# Substitutions in a minibinder against EspC

A tyrosine stands out on the helical surface of EspC, an excreted type VII (ESX) virulence factor from Saccharopolyspora. Charged residues flank it, and a largely hydrophobic stretch extends beyond it. The starting binder lays two helices along this surface.

Target sequence: MASEENDLVAADIEALKKGGVDLTRIAETANSIYADLAHDCNAFAIEGDDDIAKTLRSKYEPGEKDGLEFLRMLGLSIGTDGEKVVDVGKTFDDMNSTANSEVTRGGRKA

Starting binder, 68 residues: SKKEAERFLKFFKRLRAFLKELAELLRKYIKKNDSDNKKIFEAVDSLEKQIKKYTEKIEALEEELKNN

The two are predicted to dock like this:
């Protein structure tokens, strides 16, 4: 439930480990759409605060926030290492190995 | 409020269009890479589930606009 968007992002990261190409464009597109949609939300100031507007926001704002969060996370997950997208799995494994070594090393002897 | 409903509708339609294009792009990678297609297929399946969720929101908003 709370991991619905997180599951999608996790699946996309694993696909990146195997797919490789066009991931920079995917991130750029997600970032561009995020910027446009977030800007539209800010530019359209809500003047009225009647009960109908409040009801619509209660119904649909959570889905809007979920969508914005997905776009942001996808852009961050891919665009930060766009050129290294082919080696994302290798980088991911290296991070786990390094962290495990530091923890194990620190706990071994005191 | 009609403007608020139209704003949400515009947002969800644009997001759904992106999810559809992303799923299509990932399907192209499935054809190119045999050995690891399982995870790409799972990503596509997840995207299609999200597309369905946003389609339901679009339909609900369109229904509300007809009644208002």
């Amino acid at each position: 439930m709370a991991s619905e968007e997180n599951d999608l992002v996790a699946a996309d990261i694993e696909a990146l480990k195997k797919g490789g190409v066009d991931l920079t464009r995917i991130a750029e597109t997600a970032n561009s759409i995020y910027a446009d949609l977030a800007h539209d939300c800010n530019a359209f100031a809500i003047e009225g605060d009647d009960d109908i507007a409040k009801t619509l926001r209660s119904k649909y704002e959570p889905g809007e926030k979920d969508g914005l969060e997905f776009l942001r996370m996808l852009g961050l997950s891919i665009g930060t290492d766009g050129e290294k997208v082919v080696d994302v799995g290798k980088t991911f494994d290296d991070m786990n190995s390094t962290a495990n070594s530091e923890v194990t090393r620190g706990g071994r002897k005191a | 409020s009609k403007k608020e409903a139209e704003r949400f509708l515009k947002f969800f339609k644009r997001l759904r269009a992106f999810l559809k294009e992303l799923a299509e792009l990932l399907r192209k990678y499935i054809k190119k890479n045999d050995s690891d297609n399982k995870k790409i297929f799972e990503a596509v399946d997840s995207l299609e589930k999200q597309i369905k969720k946003y389609t339901e929101k679009i339909e609900a908003l369109e229904e509300e606009l007809k009644n208002n």

All structures and effects here come from computational modelling of the interface, not from measurement. Each trial alters the best design so far, called the template, and is compared with it.

## Trial 1: D36Q

What happens when binder loop residue D36 becomes glutamine?

Prediction: D36Q ranks about level with the template. Neither side chain keeps contact with the target, which probably explains why losing the charge matters little.

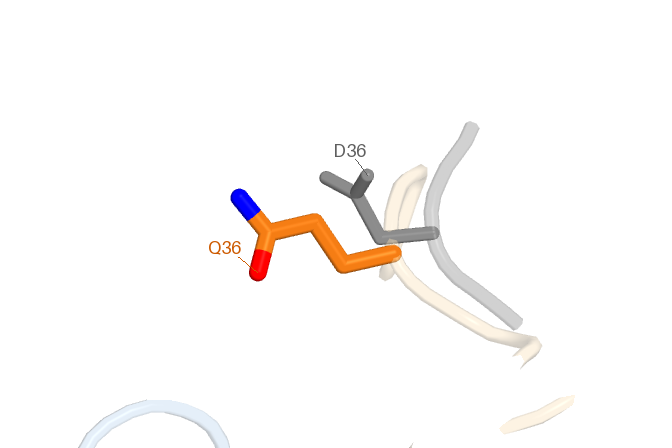
D36Q, with no target residue near enough to draw; close-ups show old side chains in gray, new ones in orange and target residues in blue. Throughout, dashed lines are the polar contacts of just the one model drawn; a bond that most other predictions lack is treated as absent in the text.

## Trial 2: S1W + D36Y

How do aromatics fare at binder positions 1 and 36?

Prediction: S1W + D36Y ranks far lower. Binder S1 originally touches target I52, but the variant cannot be placed reliably, so contacts cannot show which substitution is responsible.

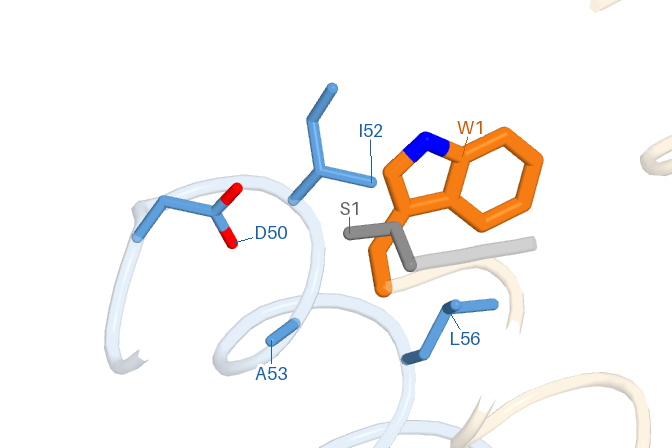
S1W beside target D50, I52, A53 and L56.

## Trial 3: Y29S

What follows from shrinking Y29, in the binder's first helix, to serine?

Prediction: Y29S leaves predicted affinity about the same. The ring rests on target G19 and V21, whereas serine only grazes A15, L16 and G19. Binder L25 picks up target V21, perhaps compensating.

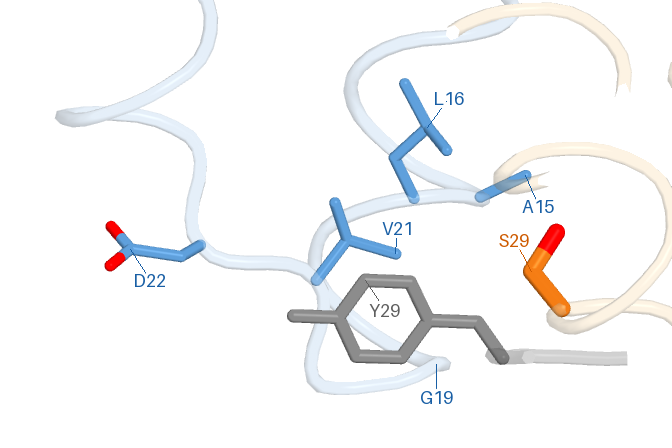
Y29S with target A15, L16, G19, V21 and D22.

## Trial 4: E64K

What does reversing the charge of E64, in the binder's second helix, do?

Prediction: E64K is predicted to impair binding. The glutamate forms a salt bridge with target K59 and both hydrogen-bonds to and leans on target Y60, the prominent tyrosine. Lysine meets target T55 instead, and the binder shifts. Repulsion from K59 is a plausible cause.

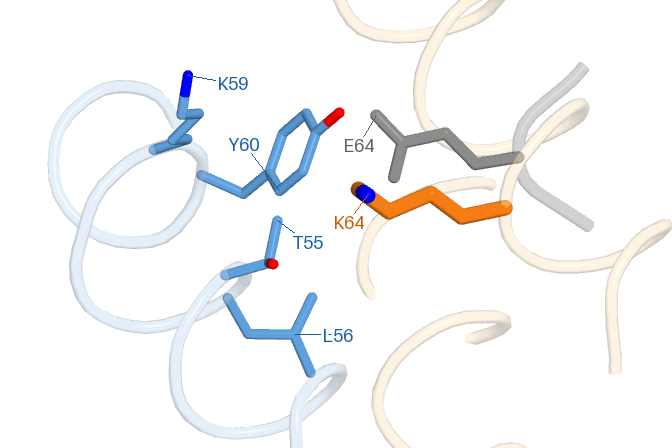
E64K near target T55, L56, K59 and Y60.

## Trial 5: F12H

How does histidine compare with F12 in the binder's first helix?

Prediction: Predicted affinity falls with F12H. Phenylalanine covers target Y60, G63 and E64; histidine keeps only Y60, and the pose moves. A larger, nonpolar ring probably better fills the space over the glycine.

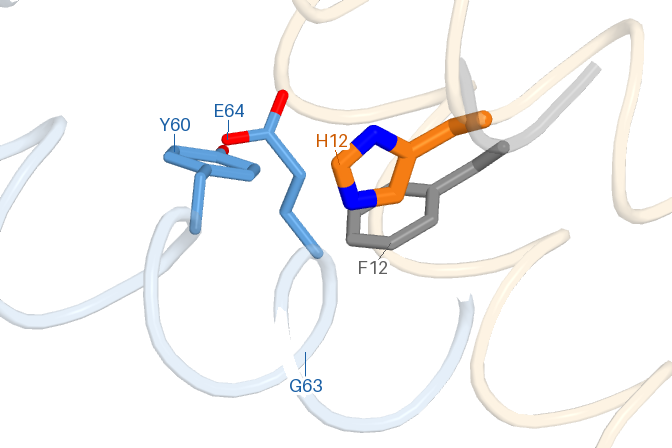
F12H with target Y60, G63 and E64.

## Trial 6: N33M + A60L

What comes of placing methionine at 33 and leucine at 60, one in each binder helix?

Prediction: N33M + A60L makes no clear difference in rank. Position 33 still lacks a steady partner. Leucine settles against target Y60, which alanine only brushes, but the pair gains nothing evident from it.

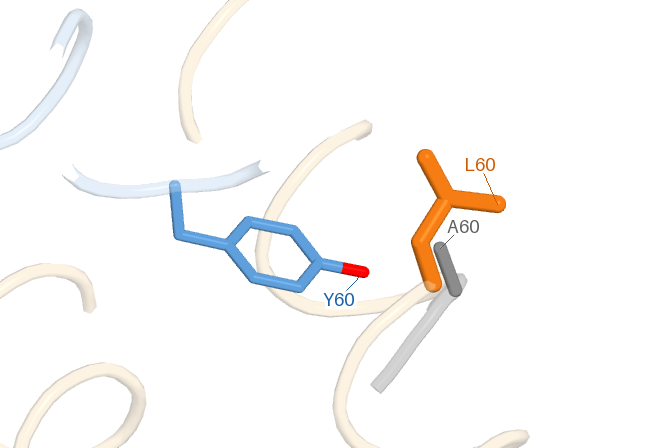
A60L beside target Y60.

## Trial 7: K10I

What if K10, in the binder's first helix, becomes isoleucine?

Prediction: With K10I, predicted affinity holds steady. The salt bridge to target D40 disappears without replacement, suggesting it contributes little, as is common for charge pairs exposed to water.

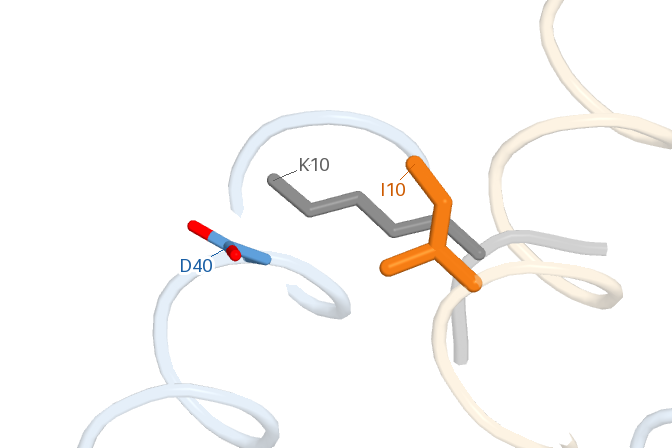
K10I beside target D40.

## Trial 8: R14W + L26M

How does the binder's first helix respond to tryptophan at 14 and methionine at 26?

Prediction: R14W + L26M sharply lowers predicted affinity. In the template, binder R14 pairs with target D36, while binder L26 has no lasting contact. The variant has no dependable pose. Trading a charge pair for a bulky ring may be the cause, but neither substitution is tested alone.

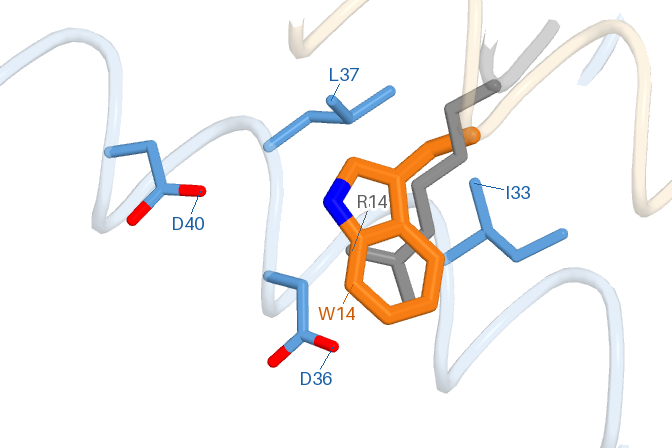
R14W with target I33, D36, L37 and D40.

## Trial 9: N33H + A60E

What do histidine at binder position 33 and glutamate at 60 do together?

Prediction: N33H + A60E ranks higher and becomes the template. Binder H33 hydrogen-bonds to the backbone of target V21, where asparagine had no steady contact. Binder E60 lies against target Y60 and pairs with K59.

The pose shifts as well: binder R14 gains target L37 and D40, while binder K10 lets go of D40. The new polar contacts plausibly help, though neither substitution can be credited separately.

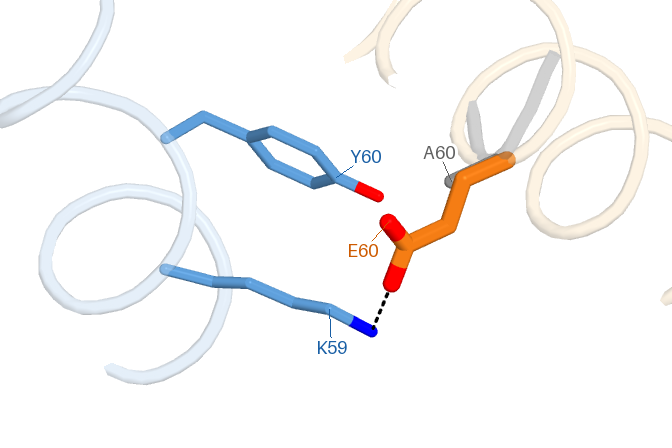
A60E with target K59 and Y60.

## Trial 10: F18Y

What does adding a hydroxyl to F18, midway along the binder's first helix, change?

Prediction: F18Y is predicted to improve binding and is carried forward. The ring keeps target I33 and L37, leaves V9 and I13, and adds a hydrogen bond to target D36. Tyrosine seems suited to this border between nonpolar and acidic surface. Rearrangements may also matter: binder L25 and Y29 gain packing, while binder E21 and E24 lose salt bridges to target K17.

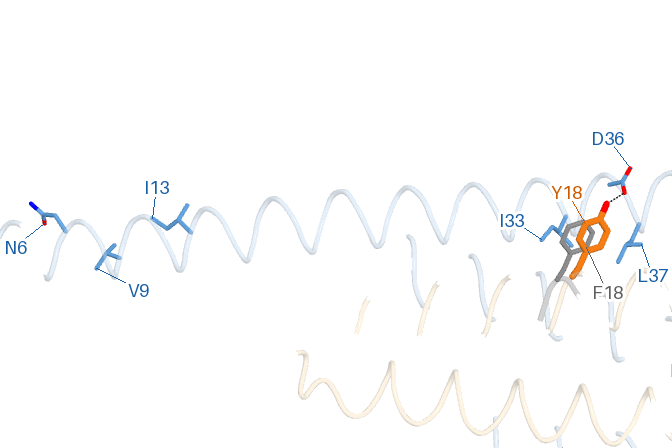
F18Y among target V9, I13, I33, D36 and L37.

## Trial 11: F12L + Y18W

What results from a smaller side chain at binder position 12 and a larger one at 18?

Prediction: F12L + Y18W ranks far lower. It replaces both the ring over target Y60, G63 and E64 and the tyrosine bonded to target D36. Either change could be costly, but the modelled complex is too uncertain to separate them.

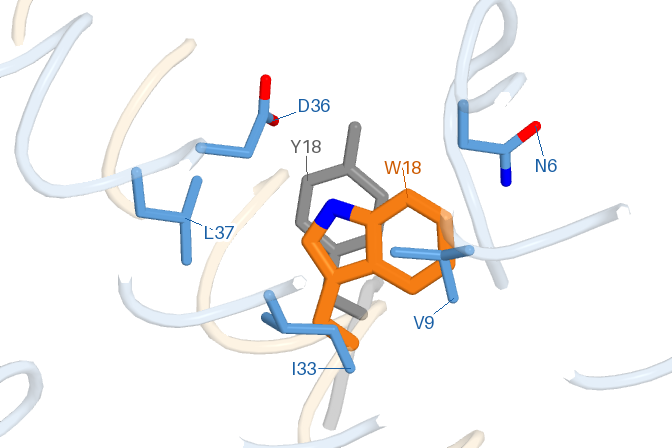
Y18W among target N6, V9, I33, D36 and L37.

## Trial 12: L47T

How does threonine compare with L47 in the binder's second helix?

Prediction: L47T ranks about the same. Leucine reaches target F70 and L74, while the shorter threonine retains only F70. The L74 contact appears dispensable.

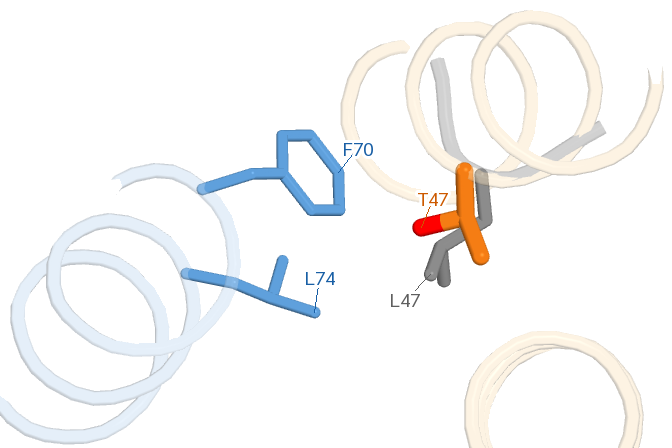
L47T with target F70 and L74.

## Trial 13: E4L

What happens when E4, early in the binder's first helix, becomes leucine?

Prediction: Predicted affinity is essentially unchanged by E4L. A salt bridge with target R57 gives way to packing against target E47, A53 and L56, apparently an even exchange.

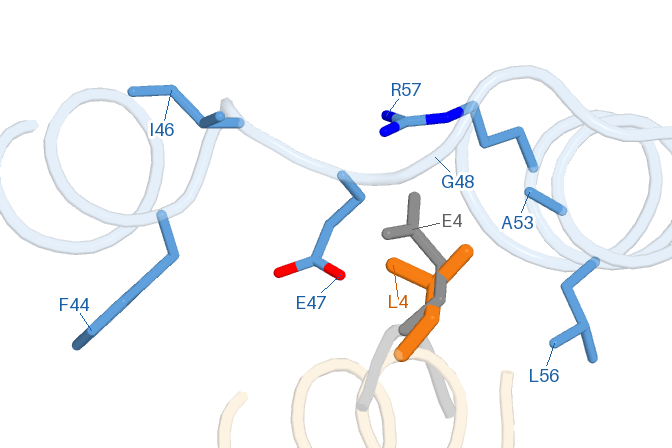
E4L near target E47, A53, L56 and R57.

## Trial 14: F11M

What is the effect of methionine in place of binder F11?

Prediction: F11M ranks alongside the template. The ring contacts target L37, C41, E64 and L68; methionine holds only C41 and E64. New contacts nearby, including binder L15 against target G67, may offset the loss.

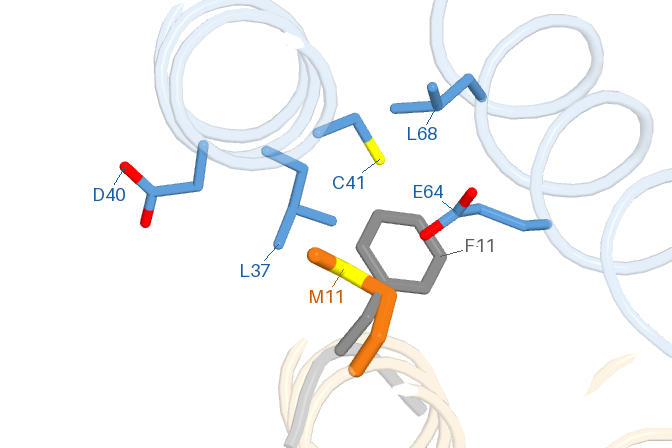
F11M with target L37, C41, E64 and L68.

## Trial 15: F8L

One helical turn earlier, how does leucine compare with binder F8?

Prediction: F8L has little effect on predicted binding. Phenylalanine spans target R57, Y60, E61 and E64, whereas leucine meets L56 and E64. A smaller hydrophobic residue seems sufficient, although the contacts do not explain why the losses cost so little.

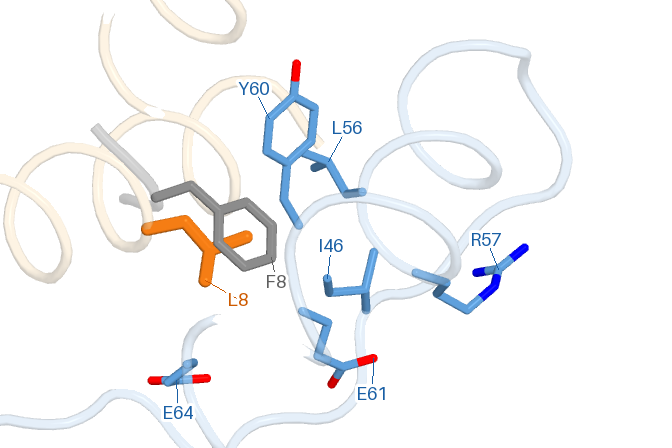
F8L among target L56, R57, Y60, E61 and E64.

## Trial 16: E64A

What does trimming binder E64 to alanine do?

Prediction: E64A leaves the rank about where it is, despite losing the links to target K59 and Y60. Unlike the lysine of trial 4, alanine brings no positive charge near K59. This template also has binder E60 engaging the same target residues, which may cushion the loss.

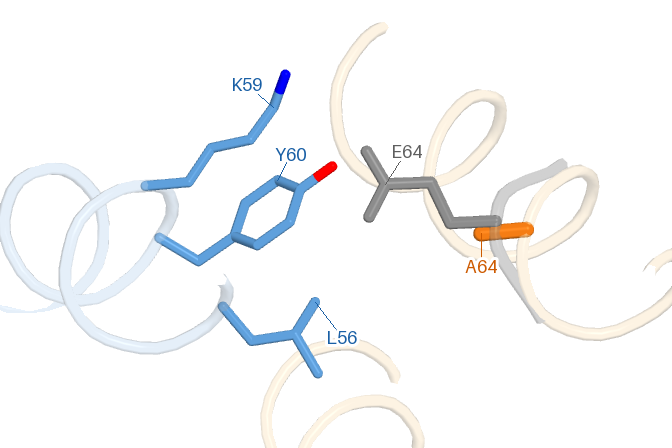
E64A near target L56, K59 and Y60.

## The final design

The best design carries N33H + A60E from trial 9 and F18Y from trial 10. It ranks far higher than the start, and its interface is predicted with confidence.

Final binder: SKKEAERFLKFFKRLRAYLKELAELLRKYIKKHDSDNKKIFEAVDSLEKQIKKYTEKIEELEEELKNN

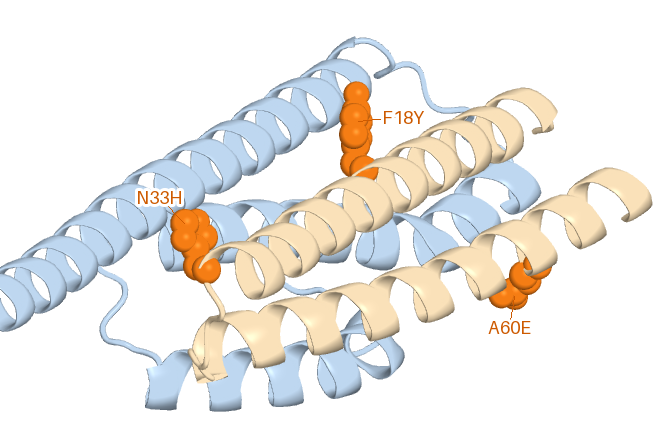
The final complex, with the target pale blue, the binder pale orange and side chains that differ from the start as orange spheres.

## What this target wants from a binder

The predictions favor a hydrophobic helical face edged with polar partners. On the binder's first helix, they favor phenylalanine at 12, over target Y60 and G63, and tyrosine at 18, against target I33 and L37 with its hydroxyl reaching D36. Binder R14 complements target D36 and D40.

They also favor binder H33 and E60 as a pair. In the final model, H33 hydrogen-bonds to target D22, and E60 engages target K59 and Y60. Binder positions 4, 8, 10, 11, 29 and 47 each tolerate the single substitution tried, so a visible contact is not necessarily an essential one.

The predictions disfavor lysine at binder position 64, near target K59, and histidine at binder position 12. They strongly disfavor S1W + D36Y, R14W + L26M and F12L + Y18W. Each pair introduces tryptophan at the interface, which argues for caution with bulk, although no trial isolates that cause.